Substitutions in a nanobody against a bacterial MarR-type protein

The surface this nanobody covers, on a bacterial HTH MarR-type domain-containing protein, consists of one face of a helix, a nearby strand and the end of a second helix. It mixes exposed hydrophobic side chains with charged ones. Every structure and outcome here comes from computation, and none has been measured in an assay.

Target: MAKRKKEIQVGVRNEKDIRREVIAAWKAAERGESPKRPVERIYFTDVATLLKTLTNRRYDLLHSLRHKGPMSARALSQLLERDYKNVHTDVKALLQIGLIETDKDGRFYVPWDRISTEIELAA

Starting nanobody: QVQLQESGGGLVQAGGSLRLSCKASGITFSGYSFTWYRQAPGKERELVALIQPGGLRDTVDSVKGRFTISRDNVQNTVYLEMNNLKPEDTAVYYCNAVDRSFSLFYWGQGTQVTVSS

Numbering runs sequentially along each chain, without an antibody scheme. At the start, the binder's framework and CDR2 cover the target's helix around Ile18, Arg19 and Trp26, while CDR3 spans that helix and the strand at Glu40 and Arg41. Each trial builds on the best design so far and is compared with it.

In trial 1, G54Y/G55L is predicted to leave the binder about as sticky as before. Both CDR2 glycines only graze the target. The new Tyr54 lies against the target's Ile42, Phe44 and Ile97 and hydrogen bonds to the backbone of Tyr43 and Phe44, while Leu55 finds no lasting partner. The added contacts bring no clear benefit, perhaps because the loop gives up glycine's flexibility. The starting design stays.

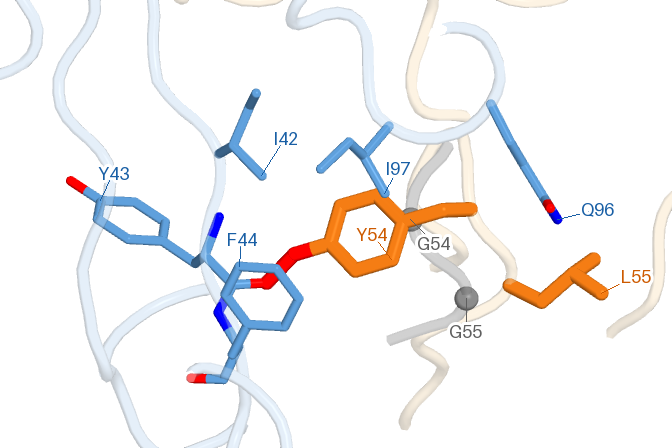
G54Y/G55L near the target's Ile42, Tyr43, Phe44 and Ile97, with the old binder laid onto the new pose, old side chains gray, new ones orange and target residues blue. Only one of the repeated predictions is pictured each time, with dashes for its possible hydrogen bonds; the description keeps to bonds found in a majority of the models.

In trial 2, R100F/F105Y greatly weakens predicted binding and is dropped. In CDR3, Arg100 forms salt bridges with the target's Glu40 and Glu101 and a backbone hydrogen bond with Arg41, while Phe105 rests on the target's Ala25, Trp26 and Ala29. The variant cannot be placed reliably. Putting an uncharged ring between two carboxylates is a plausible cause, but the tyrosine could contribute too.

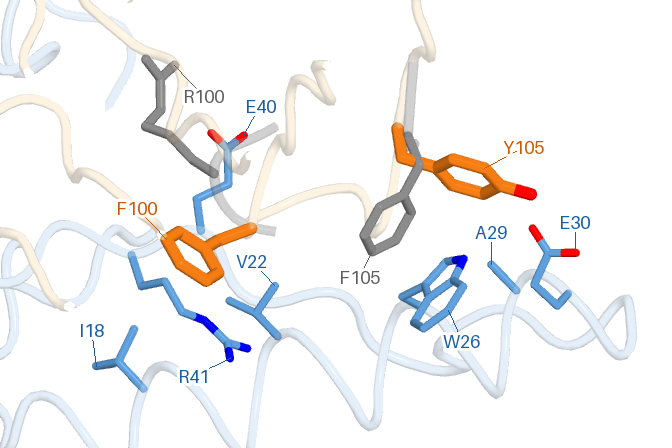
R100F/F105Y laid onto the earlier design's pose, with target residues including Trp26, Ala29, Glu40 and Arg41.

In trial 3, T59W/R100H may make the binder far less potent, and it is also discarded. Thr59 in CDR2 only brushes the target's Arg19, and tryptophan adds considerable bulk there. Histidine is shorter than arginine and mostly neutral, so it would struggle to keep the salt bridges. With no trustworthy pose, the two effects cannot be separated.

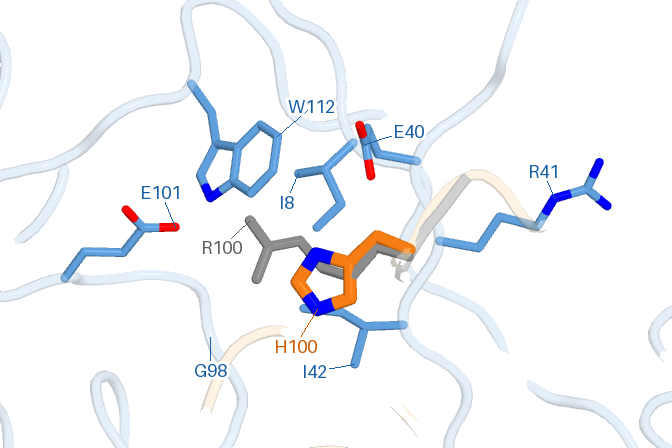
R100H beside the target's Glu40, Arg41, Glu101 and Trp112.

In trial 4, S33I/F105S is expected to raise affinity. Ser33 in CDR1 has no stable contact, whereas Ile33 reaches the target's Val22, a natural hydrophobic partner. Ser105 gives up most of the phenylalanine's contact with the target's Ala25, Trp26 and Ala29. The new isoleucine contact may outweigh that loss, or the smaller residue may let the binder sit better. Both substitutions carry forward.

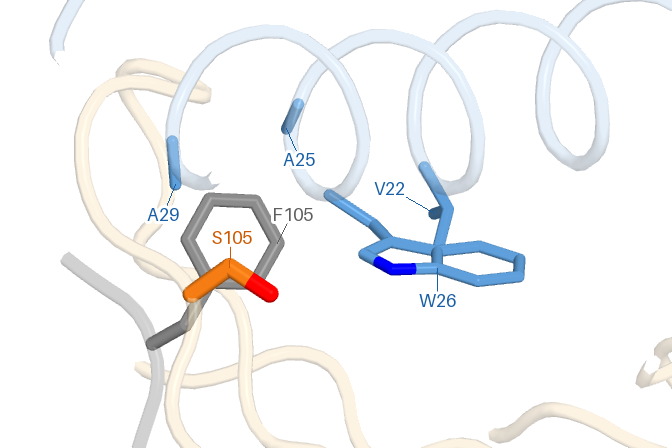
F105S beside the target's Val22, Ala25, Trp26 and Ala29.

In trial 5, with P53N/D58I in CDR2, the binder is predicted to bind better. Pro53 by now just skims the target's Gln96, while Asn53 hydrogen bonds to the backbone of Gln96 and Ile97. An amide suits a helix end, where backbone groups have unused bonding capacity. Ile58 trades the aspartate's salt bridge with the target's Arg19 for contact with Glu15, Ile18 and Arg19, and it may also help by removing a negative charge beside Glu15.

Elsewhere, the binder's Tyr37 gains a hydrogen bond to the target's Trp26, and its Gln52 gains one to the target's Arg41 backbone, although its Arg100 loses the Glu101 salt bridge. The pair is kept, and the credit belongs to the two together.

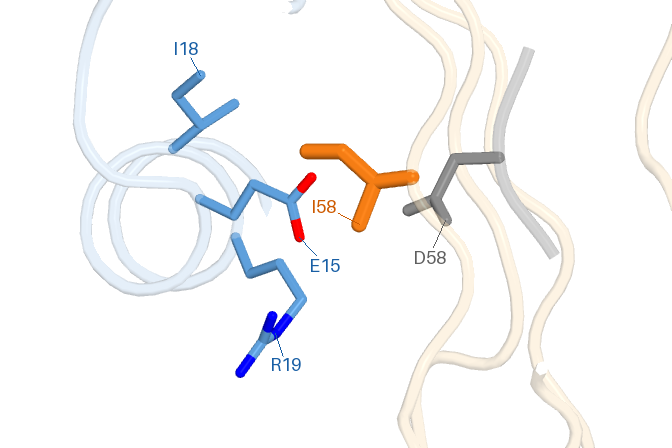
D58I beside the target's Glu15, Ile18 and Arg19.

In trial 6, against the best design so far, I33F/I58N likely loses heavily on predicted binding. Phenylalanine may be too large for the space beside the target's Val22, and asparagine offers less hydrophobic surface to Ile18 and the carbon chains of Glu15 and Arg19. No reliable pose emerges to test either idea, and both isoleucines stay.

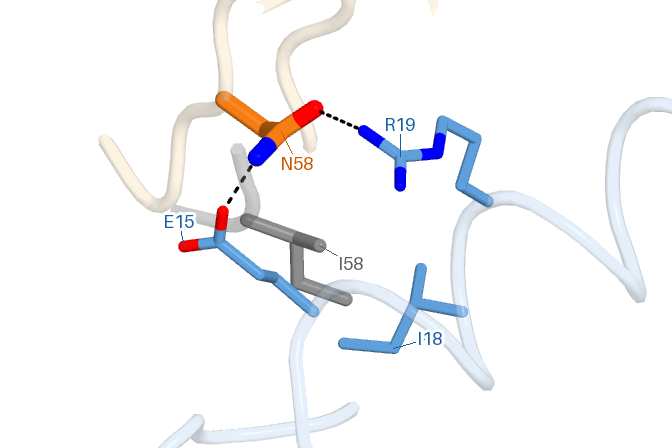
I58N beside the target's Glu15, Ile18 and Arg19.

In trial 7, S101D makes the binder much less sticky in the prediction. Ser101 in CDR3 sits against the target's Glu40, so aspartate would bring two negative charges together. Repulsion is a reasonable inference, though the variant has no dependable pose to confirm it. Serine is retained.

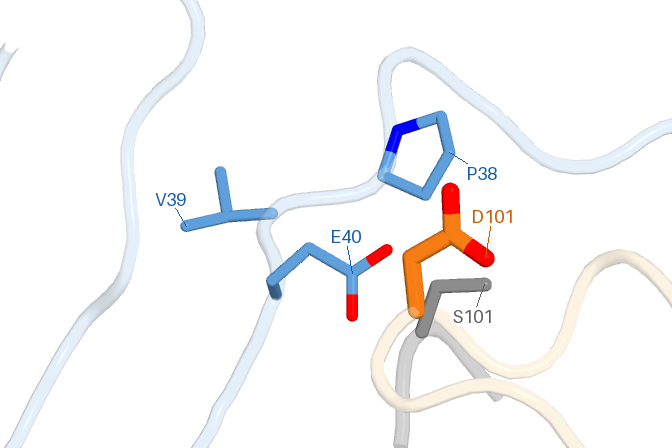
S101D beside the target's Pro38, Val39 and Glu40.

In trial 8, G55A leaves predicted binding essentially unchanged. Gly55 now makes a backbone hydrogen bond to the target's Thr45, while Ala55 instead touches Phe44. The binder's Arg100 also regains its salt bridge with the target's Glu101. These shifts seem to balance out, and glycine stays.

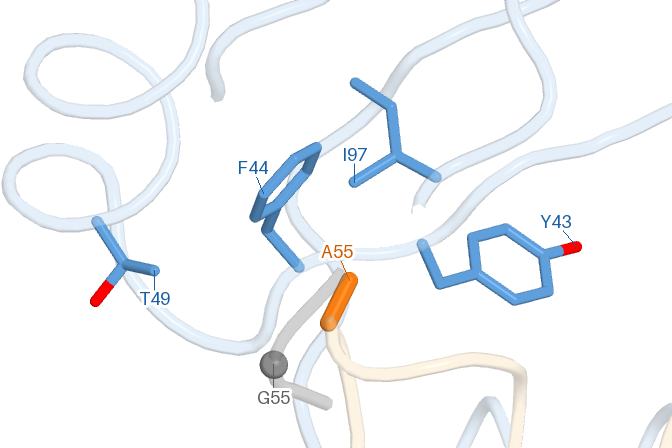
G55A near the target's Tyr43, Phe44, Thr49 and Ile97.

In trial 9, R100N/S101R may leave the binder about equally potent. Asn100 loses arginine's salt bridge with the target's Glu40 and its reach to Gly98 and Trp112, but it hydrogen bonds to Glu40 and keeps the backbone bond with Arg41. Arg101 extends along the target's Pro38, Val39 and Glu40. Arginine at 100 is therefore replaceable in this setting, possibly because a polar partner for Glu40 remains and the positive charge only moves next door. The pair is not adopted.

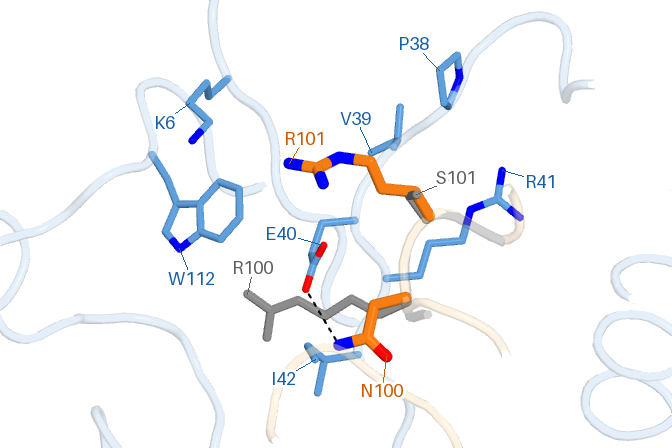
R100N/S101R with target residues including Pro38, Val39, Glu40 and Arg41.

In trial 10, S30A/S105D is expected to lower affinity and is set aside. Position 30 in CDR1 makes only glancing contact around the target's Leu95 and Gly98 with either residue. Ser105 has settled against the target's Trp26, but Asp105 scarcely reaches it. The framework also loses hydrogen bonds, from Tyr37 to the target's Trp26 and from Trp107 to the target's Glu30. That points to the charge being unwelcome by this helix, though aspartate is not tested alone.

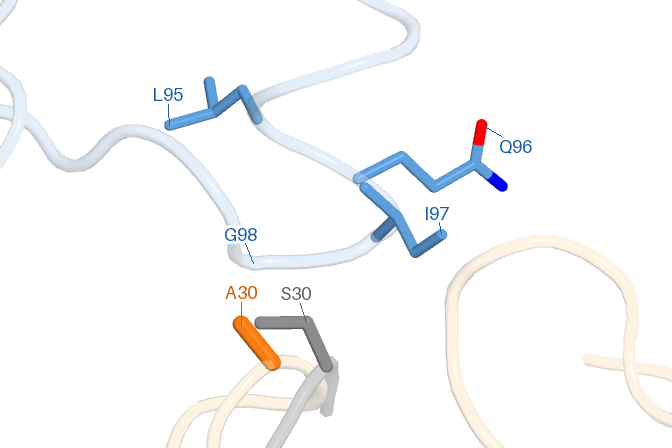
S30A beside the target's Leu95, Gln96, Ile97 and Gly98.

In trial 11, with N53R/S101R, the binder is predicted to bind far worse. Arg53 abandons the asparagine's bonds to the target's Gln96 and Ile97 backbone, reaching instead to the Leu95 backbone, Gly98 and a salt bridge with Glu101. Arg101 again lies along the target's Pro38 to Glu40, and the binder's Gln52 loses its bond to the target's Arg41. Since Arg101 is tolerated in trial 9, suspicion falls on position 53, but Arg101 now has Arg100 as its neighbor and may behave differently. Neither substitution is kept.

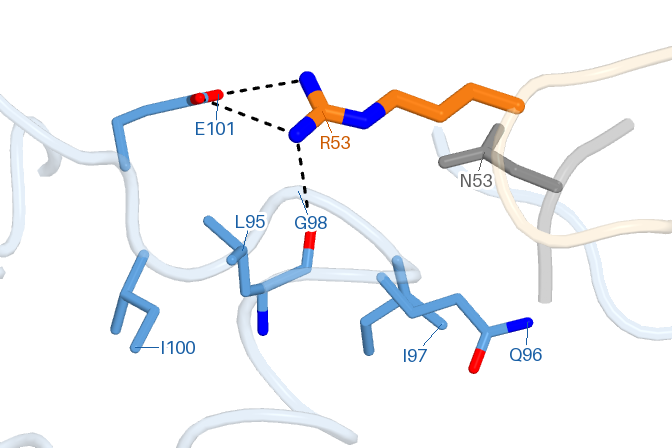
N53R near the target's Leu95, Gln96, Ile97, Gly98 and Glu101.

In trial 12, S101H likely loses to the best design so far by a wide predicted margin. Where serine touches only the target's Glu40, histidine also covers Pro38 and Val39 and hydrogen bonds to Glu40. These contacts do not explain the loss, and size alone cannot either, given the tie with arginine in trial 9. Serine remains.

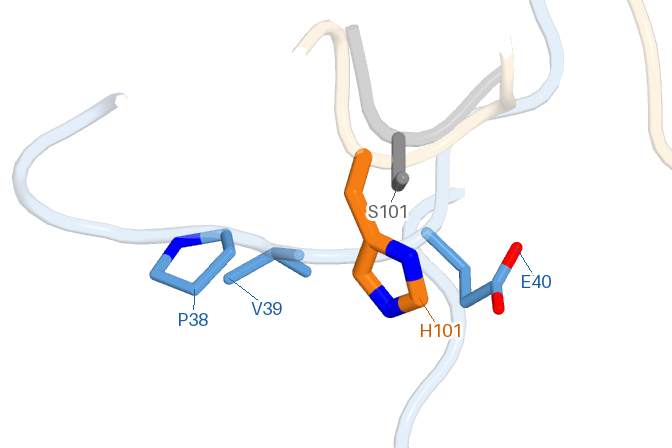
S101H beside the target's Pro38, Val39 and Glu40.

In trial 13, S103T makes the modelled binder neither more nor less sticky to any clear degree. Both side chains at this CDR3 position hover at the edge of the target's loop, near Ser34, Pro35 and Pro38. The extra methyl group seems to have little to grip, and it is not carried forward.

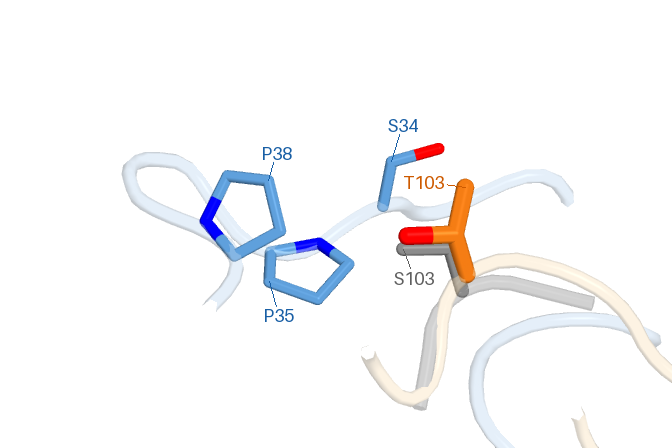
S103T near the target's Ser34, Pro35 and Pro38.

In trial 14, G31R strengthens predicted binding and joins the best design so far. Gly31 in CDR1 has no consistent contact, while Arg31 forms a salt bridge with the target's Glu101. The binder's Arg100 recovers its own bridge to that glutamate, and its Phe102 gains contact with the target's Val22. This substitution is made alone, so the gain is its own, probably from adding a complementary charge at a previously unused position.

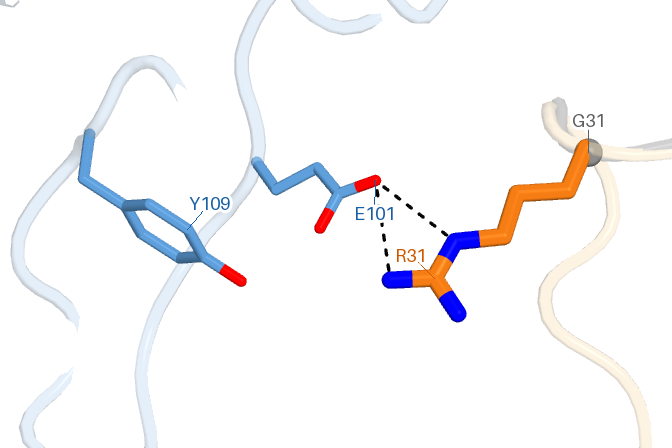
G31R near the target's Glu101 and Tyr109.

In trial 15, S103T, now alongside Arg31, may again leave potency about the same. This time threonine does settle against the target's Pro35 and Pro38, which serine only brushes. The contact appears too peripheral to matter, and serine stays.

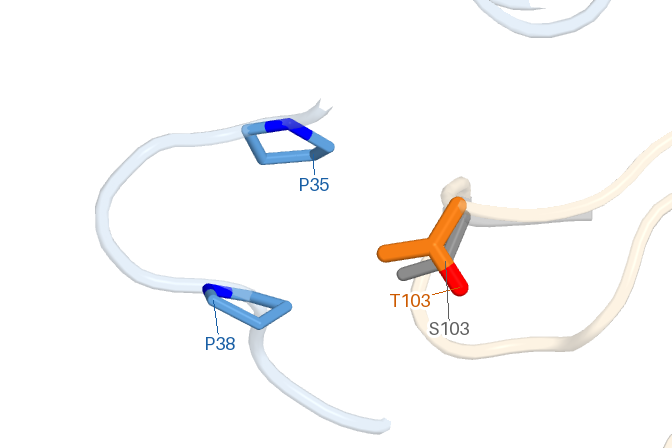
S103T beside the target's Pro35 and Pro38.

In trial 16, L56N is expected to reduce affinity. Leu56 in CDR2 nestles among the target's Ile18, Tyr43 and Phe44, whereas Asn56 loses Ile18 and makes only faint contact with the aromatic pair and Thr45. The binder's Gln52 and Asn53 also lose hydrogen bonds to the target's backbone at Arg41 and Ile97, respectively. Leucine seems both to fill a hydrophobic patch and to steady the surrounding loop, so it is retained.

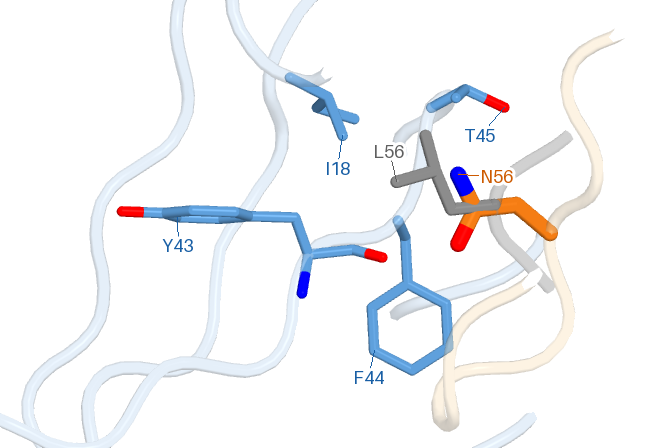
L56N beside the target's Ile18, Tyr43, Phe44 and Thr45.

The best design overall is the one from trial 14, carrying G31R/S33I/P53N/D58I/F105S. It is predicted to bind far better than the starting nanobody, and its interface is modelled with confidence.

Final nanobody: QVQLQESGGGLVQAGGSLRLSCKASGITFSRYIFTWYRQAPGKERELVALIQNGGLRITVDSVKGRFTISRDNVQNTVYLEMNNLKPEDTAVYYCNAVDRSFSLSYWGQGTQVTVSS

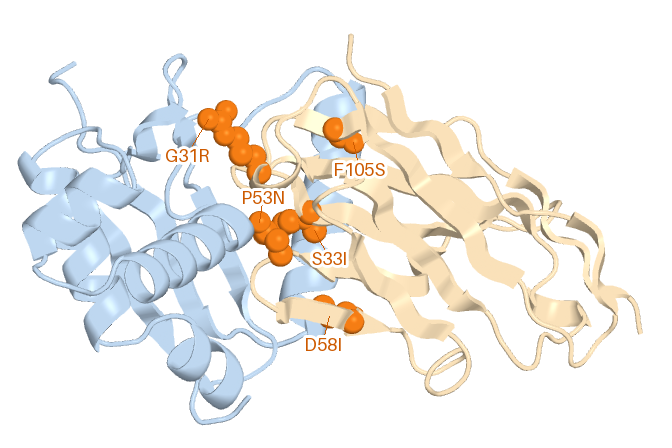
The whole final complex, with the target pale blue, the binder pale orange and side chains that differ from the start shown as orange spheres.

For this target, the predictions favor aliphatic side chains along the helix: binder Ile33 against Val22, Ile58 against Ile18 and its charged neighbors, and Leu56 between Ile18 and the Tyr43 and Phe44 pair. The binder's Tyr37 and Trp107 cover the target's Trp26, with a small neutral serine sufficient at 105, and its Phe102 sits by the target's Val22. The favored design uses amides at 52 and 53 to bond to exposed target backbone, and arginines at 31 and 100 to meet the target's Glu101 and Glu40. The evidence is most direct for Arg31 and Leu56, each tested by a single substitution.

The predictions argue against aspartate or histidine at binder position 101 and asparagine at 56. Rings at 100, phenylalanine at 33, asparagine at 58, arginine at 53 and aspartate at 105 are also suspect, though each appears only in a pair. The substitutions tried at 54, 55 and 103 add contacts in places without a clear predicted gain.